Scientist: A tyrosine stands out on a helix of our target, a LexA family transcriptional regulator from Catalimonadaceae.

Target: MSVIGKNIKKIRGIKHISQAEFADIFDISRASIGAYEEGRAEPRLETIILIANYFSISIDTLLTKELSTSELREYDITDGKTPIITENNDKDLKKEDTPLVKRDSYVEYIVNYQHKDYINNLPFVRLPDTPQKKSRAFEVQNDAMEANRKGLLKGDILSCAPVLLSPEKKLSKDGVYVIVMEEDIYVRRYDHADEQLFFRADNPNYETLEIQRDKILELWKVIGFYSTVLKPPLFLEERVALLERKVADLENRLG

Starting minibinder: GIYQGKVEVAGRVFWLPVDPDSEYNIERLLRLARRMARQHYDDPALQAELVEKFRAAVEAAQRAQ

Colleague: That is target Tyr118, where binder Trp15 rests. The binder's first helix covers target Val107 and Val111 and reaches an acidic loop, Glu182 to Asp184. All structures and outcomes here are computed, with no experimental check.

Scientist: True or false: Val13Thr/Arg28Glu/Gln39Arg in the binder strengthens binding.

Colleague: False; predicted binding weakens, and the pose is uncertain. Val13 and Gln39 only graze the target, but Arg28 hydrogen-bonds to target Glu182's backbone. Glutamate there may be repelled.

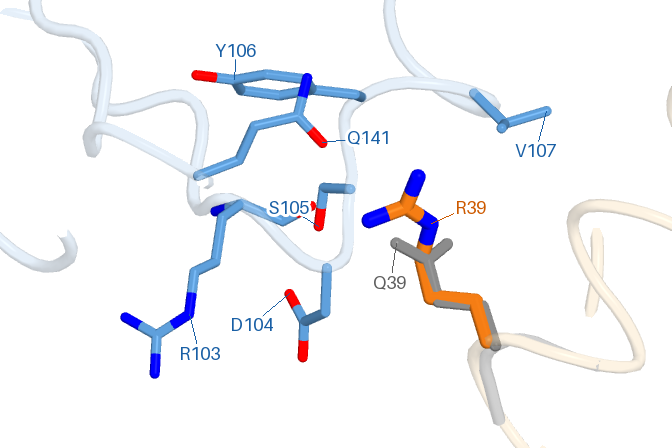
Gln39Arg overlaid on the earlier pose near target Arg103, Asp104 and Val107, with old side chain gray, new orange and target blue. The close-ups each come from a single predicted structure, whose polar contacts are dashed; the text goes by what most predictions agree on, which may be fewer bonds.

Scientist: After Tyr24Glu/Arg31Gln/Arg35Gln, how well does it bind?

Colleague: Probably less well, with no reliable pose predicted. These helix positions supply a hydrogen bond to target Glu182 and salt bridges to Glu183 and Asp184. Removing positive charge while adding negative plausibly suits that loop poorly.

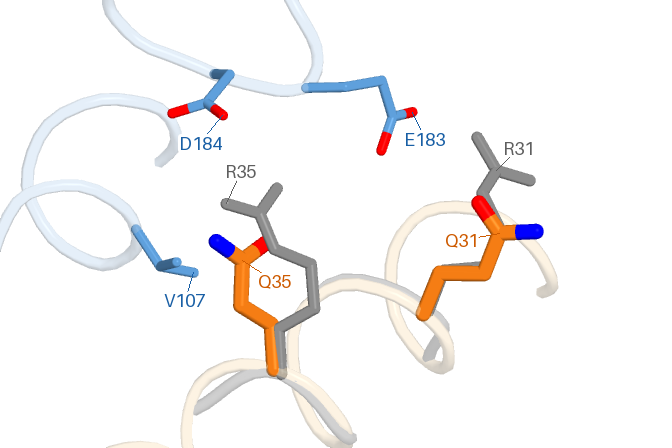
Arg31Gln/Arg35Gln overlaid on the earlier pose, by target Glu183 and Asp184.

Scientist: With Leu16Ala/Leu29Phe/Arg35Thr, would the complex be more or less stable?

Colleague: Much less stable, the prediction says, and the placement is doubtful. Threonine cannot replace Arg35's salt bridge, and phenylalanine may crowd target Val111, where Leu29 sits. Leu16 has no steady contact to lose.

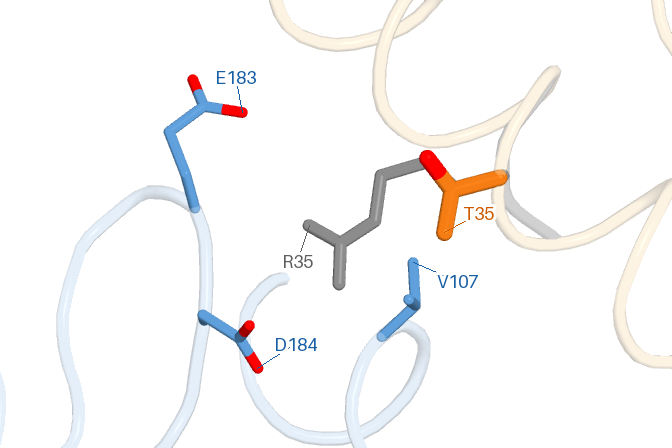
Arg35Thr overlaid on the earlier pose, by target Val107, Glu183 and Asp184.

Scientist: True or false: Gln4His/Glu27Arg strengthens binding.

Colleague: True, predicted binding improves greatly, making this the current lead. On the first strand, His4 meets target His115, where Gln4 had no steady contact. Binder Trp15 also reaches His115, and Arg12 and Phe14 gain contacts, though Pro17 leaves target Asn112. Position 27 stays out of contact, but its charge reversal might suit the acidic site. Neither change is tested alone.

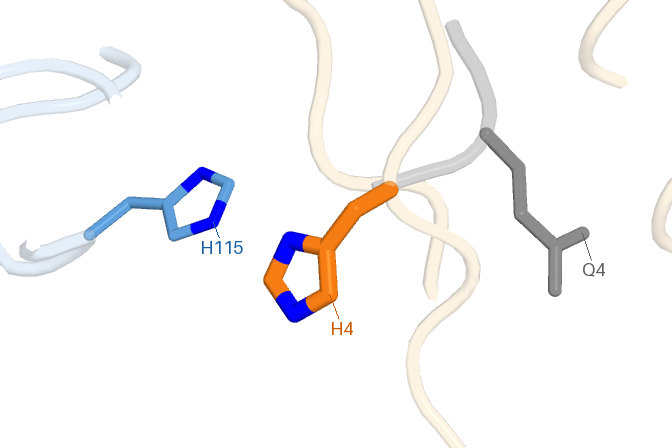
Gln4His beside target His115, with the old binder overlaid on the new pose.

Scientist: How well does the lead bind after His4Gln/Pro17Ser/Pro20Leu?

Colleague: Better, by prediction, so this becomes the current lead, retaining Arg27. The restored Gln4 hydrogen-bonds to target His115. On the second strand, Ser17 trades proline's packing against target Val111 for a backbone hydrogen bond to Asn112, perhaps helped by the backbone NH that proline lacks. Binder Trp15 gains a backbone bond to target Glu108, while Arg12, Phe14 and Arg28 each shed a contact. Loop position 20 remains off the interface.

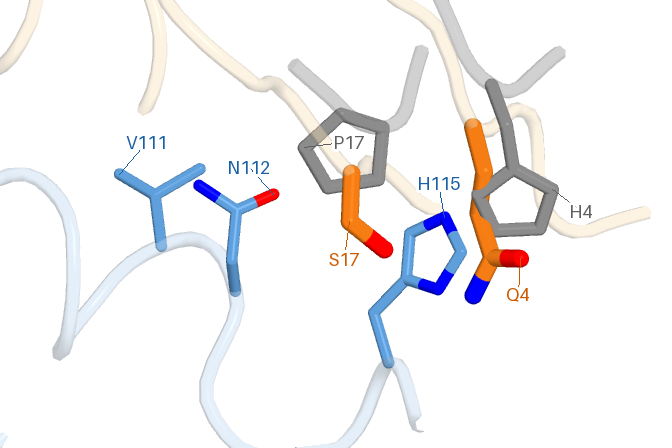
Pro17Ser/His4Gln with target Val111, Asn112 and His115.

Scientist: Would Arg35Ser/Gln39Glu make the complex more or less stable?

Colleague: Far less stable, as modelled. Ser35 touches target Val107 but loses arginine's bonds to Glu183 and Asp184. Glu39 loses glutamine's hydrogen bond to target Asp104's backbone and puts acid beside acid. Binder Tyr24 and Met36 also lose some packing.

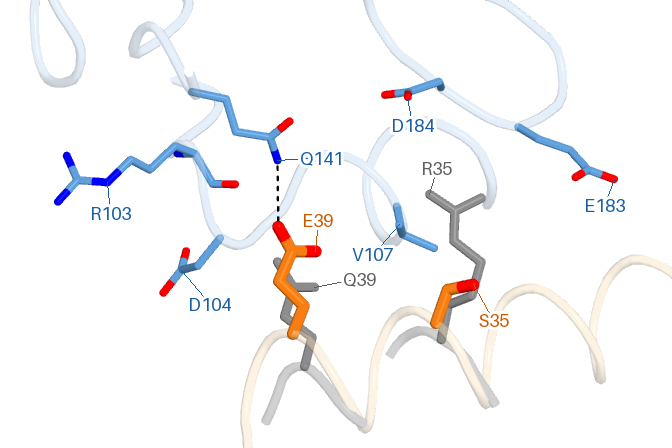
Arg35Ser/Gln39Glu with target Asp104, Val107, Glu183 and Asp184.

Scientist: True or false: Val13Gln/Ser17Asn/His40Arg strengthens binding.

Colleague: False; predicted binding falls sharply. Gln13 makes no steady contact, Asn17 switches from target Asn112 to Gln114, and Arg40 leaves target Asp104 for Ser105 and a salt bridge with Glu108. Binder Gln4 and Trp15 each lose a hydrogen bond, so the new bonds may come at the strands' expense.

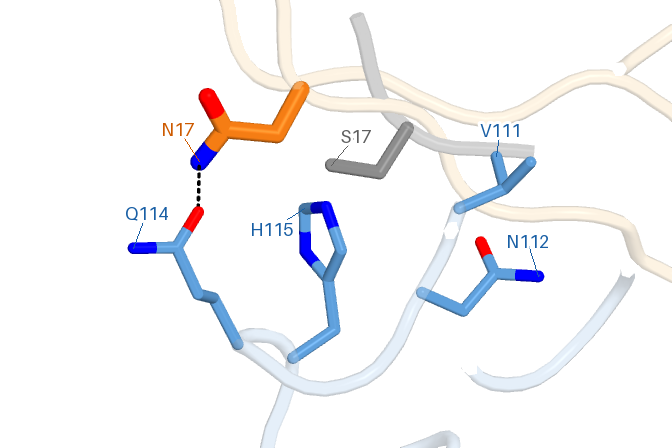
Ser17Asn with target Asn112, Gln114 and His115.

Scientist: After Gln4Asn/Phe14Asn, how well does it bind?

Colleague: Probably much less well; the predicted pose is unreliable. Asparagine may be too short to reach target His115 as Gln4 does. Phe14 only brushes target Glu108, but its ring might support the binder's fold.

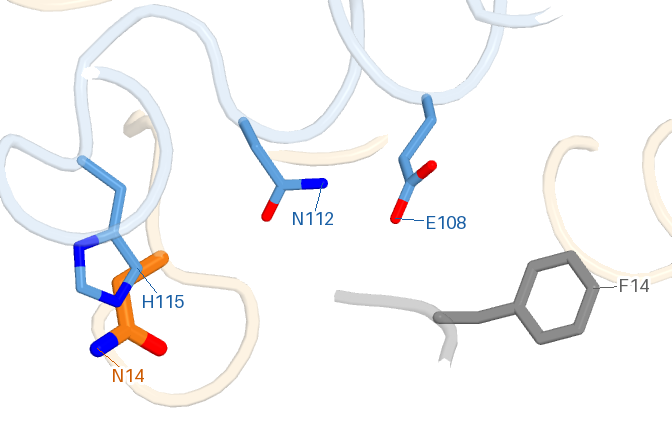
Phe14Asn overlaid on the earlier pose, by target Glu108, Asn112 and His115.

Scientist: If Gln4Asp/Trp15Tyr/Leu16Tyr went in, would the complex be more or less stable?

Colleague: Much less stable in the prediction, with no settled pose. Trp15 lies against target Glu108, Asp117, Tyr118 and Asn121, a surface tyrosine may not fill. Asp4 shortens the side chain facing target His115, and Tyr16 adds bulk where the backbone binds target Asn112.

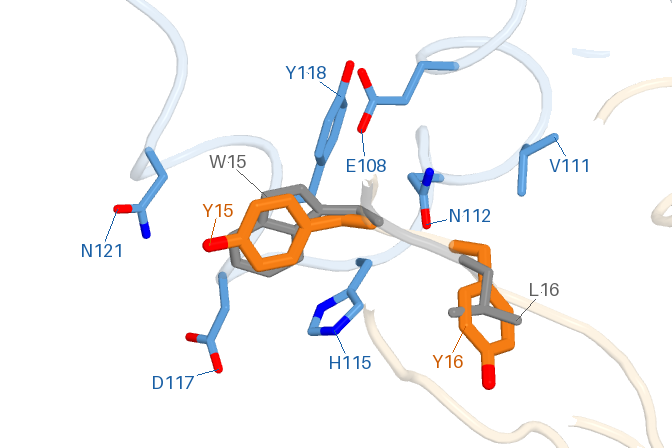
Trp15Tyr/Leu16Tyr overlaid on the earlier pose, by target Asn112 and Tyr118.

Scientist: True or false: Arg28Tyr/Leu29Pro strengthens binding.

Colleague: False; computed binding is far weaker and the pose uncertain. Tyrosine removes a positive charge beside target Glu182. Proline replaces the leucine covering target Val111 and probably distorts the helix.

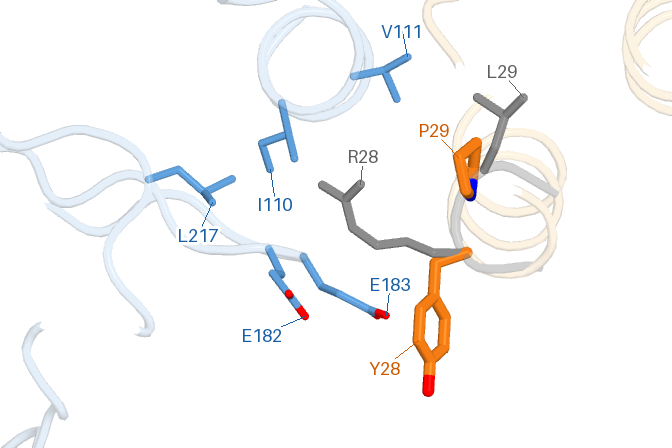
Arg28Tyr/Leu29Pro overlaid on the earlier pose, by target Val111 and Glu182.

Scientist: How does binding fare after Leu16Arg/Leu32Met?

Colleague: Far worse, by prediction, with no trustworthy placement. Leu32 covers target Val107 and Val111, which flexible methionine may fit less snugly. Leu16 binds through its backbone, so arginine might instead disturb the binder's own packing.

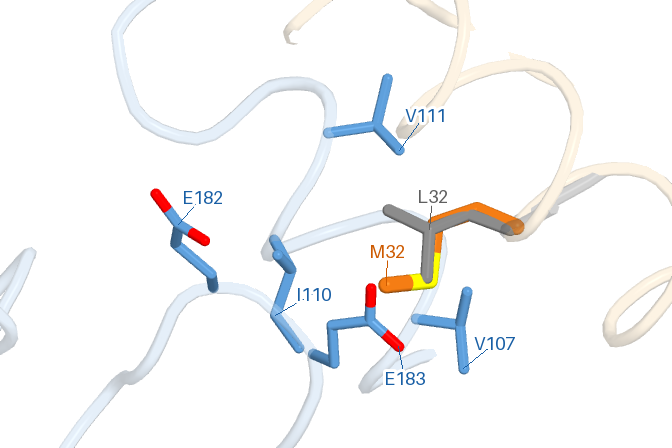
Leu32Met overlaid on the earlier pose, by target Val107 and Val111.

Scientist: Would Phe14Met/Trp15Tyr/Leu29Tyr leave the complex more or less stable?

Colleague: Much less stable, as computed, and the pose is doubtful. Position 14 loses its ring, the ring facing target Tyr118 shrinks, and a bulky, polar tyrosine replaces leucine against target Val111. Any of these could contribute.

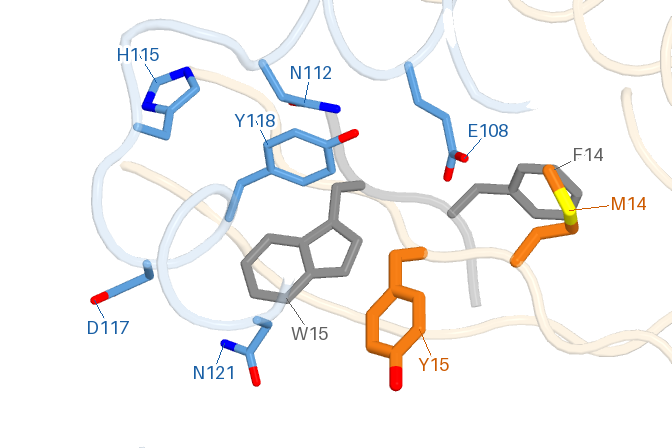
Phe14Met/Trp15Tyr with target Glu108, Asn112 and Tyr118.

Scientist: True or false: Val18Thr/Arg27Glu/Tyr41Phe strengthens binding.

Colleague: False; predicted binding drops steeply, without a dependable pose. None of these residues steadily touches the target in the lead, so contacts don't explain it. Restoring negative charge at 27 might matter, as might effects on the fold.

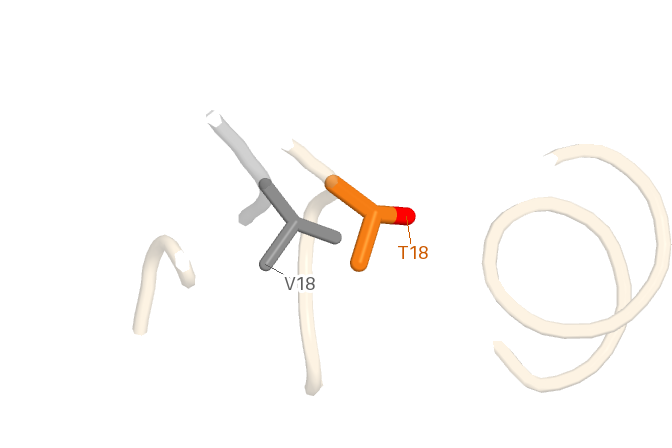
Val18Thr, with no target residue near enough to draw.

Scientist: After Ser17His/Arg28Tyr, how well does it bind?

Colleague: Probably far less well, with an uncertain predicted pose. Histidine may crowd the backbone bond to target Asn112, and tyrosine again removes the charge beside target Glu182. Their effects can't be separated.

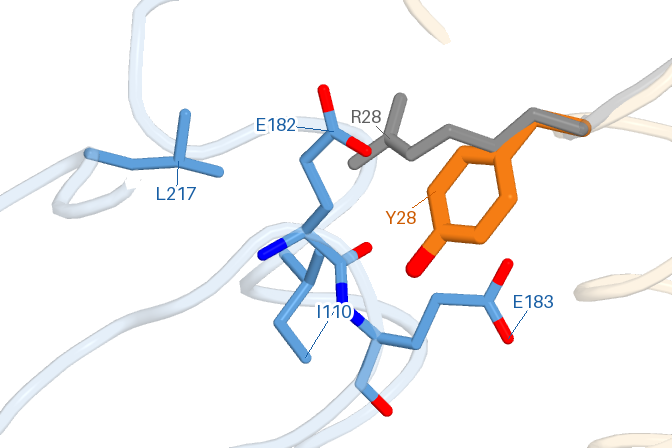
Arg28Tyr overlaid on the earlier pose, by target Glu182 and Glu183.

Scientist: With Trp15Tyr/Leu16Phe/Arg35Leu, is the complex more or less stable?

Colleague: Far less stable, the model suggests, and no pose is convincing. Besides altering strand residues that bond to target Asn112, this design offers target Asp184 a hydrophobic leucine, which cannot form a salt bridge.

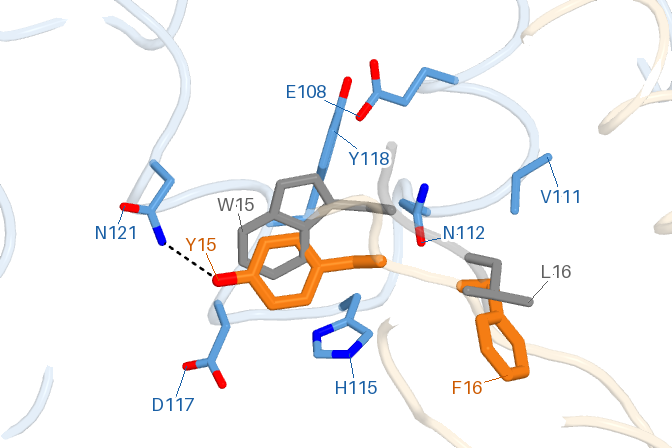
Trp15Tyr/Leu16Phe with target Glu108, Asn112 and Tyr118.

Scientist: True or false: Arg35His/Gln39Arg strengthens binding.

Colleague: False; expected binding is much weaker, and the placement unsure. Histidine, shorter and mostly neutral, probably cannot span target Glu183 and Asp184. Arg39 could suit target Asp104, but replaces a hydrogen-bonding glutamine and sits near target Arg103.

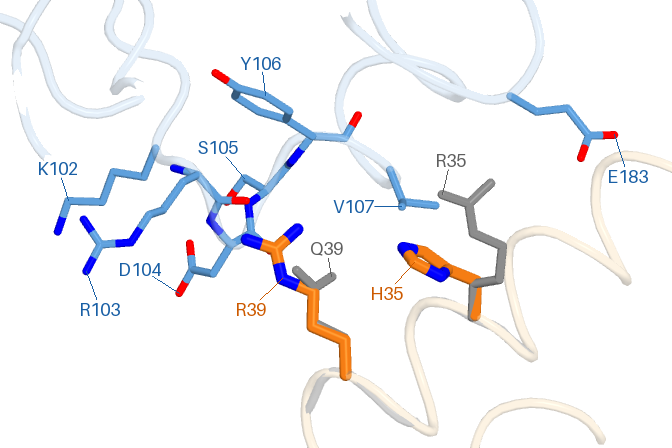
Arg35His/Gln39Arg overlaid on the earlier pose, by target Arg103, Asp104 and Glu183.

Scientist: And how well does it bind after Leu32Met/Arg35Tyr/Gln39Met?

Colleague: Much less well, by prediction, again without a firm pose. Met32 reshapes the contact with the target's valines, Tyr35 offers the acidic loop no charge, and Met39's side chain cannot donate a hydrogen bond to target Asp104.

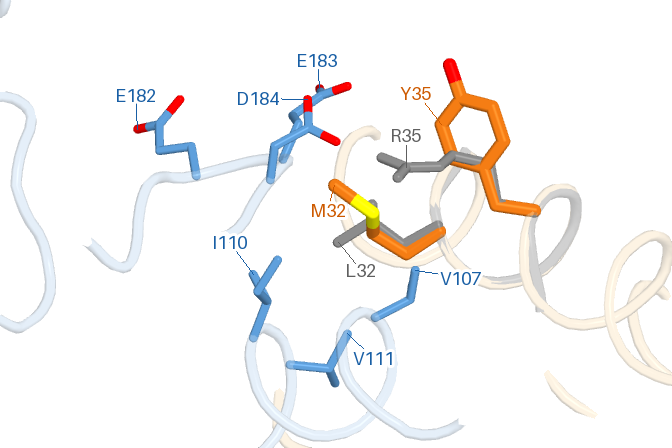
Leu32Met/Arg35Tyr overlaid on the earlier pose, by target Val107, Val111 and Asp184.

Scientist: Which design comes out best?

Colleague: The one carrying Pro17Ser/Pro20Leu/Glu27Arg, with Gln4 restored. Its interface is confidently modelled, and its predicted binding far exceeds the start's.

Final binder: GIYQGKVEVAGRVFWLSVDLDSEYNIRRLLRLARRMARQHYDDPALQAELVEKFRAAVEAAQRAQ

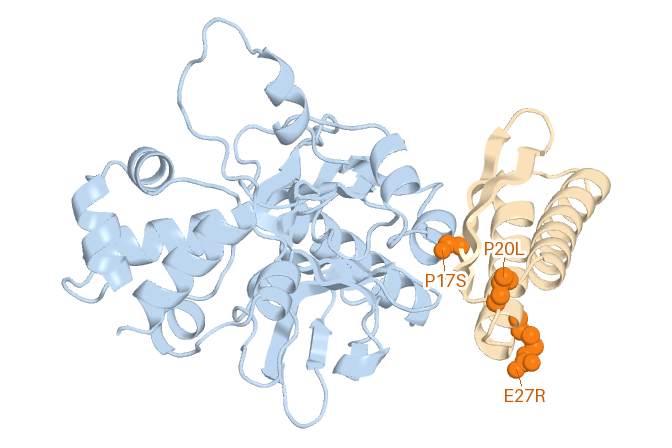
The final complex, target pale blue and binder pale orange, with side chains differing from the start as orange spheres.

Scientist: What does this target want from a binder?

Colleague: The predictions favor tryptophan at binder position 15 against target Tyr118, backbone hydrogen bonds from positions 15 to 17 to target Asn112, and small serine at 17. Glutamine or histidine at 4 meets target His115, and Arg12 pairs with target Glu108.

Along the binder's helix, they favor Leu29, Leu32 and Met36 over the target's valines, Tyr24 and arginines at 28, 31 and 35 facing the acidic loop, and Gln39 and His40 bonding to target Asp104's backbone. Arginine at 27 may help from a distance.

Avoid acids facing that loop, replacing Arg35, shrinking Trp15, and rings or proline at 29. Since the changes come in groups, each preference remains an inference.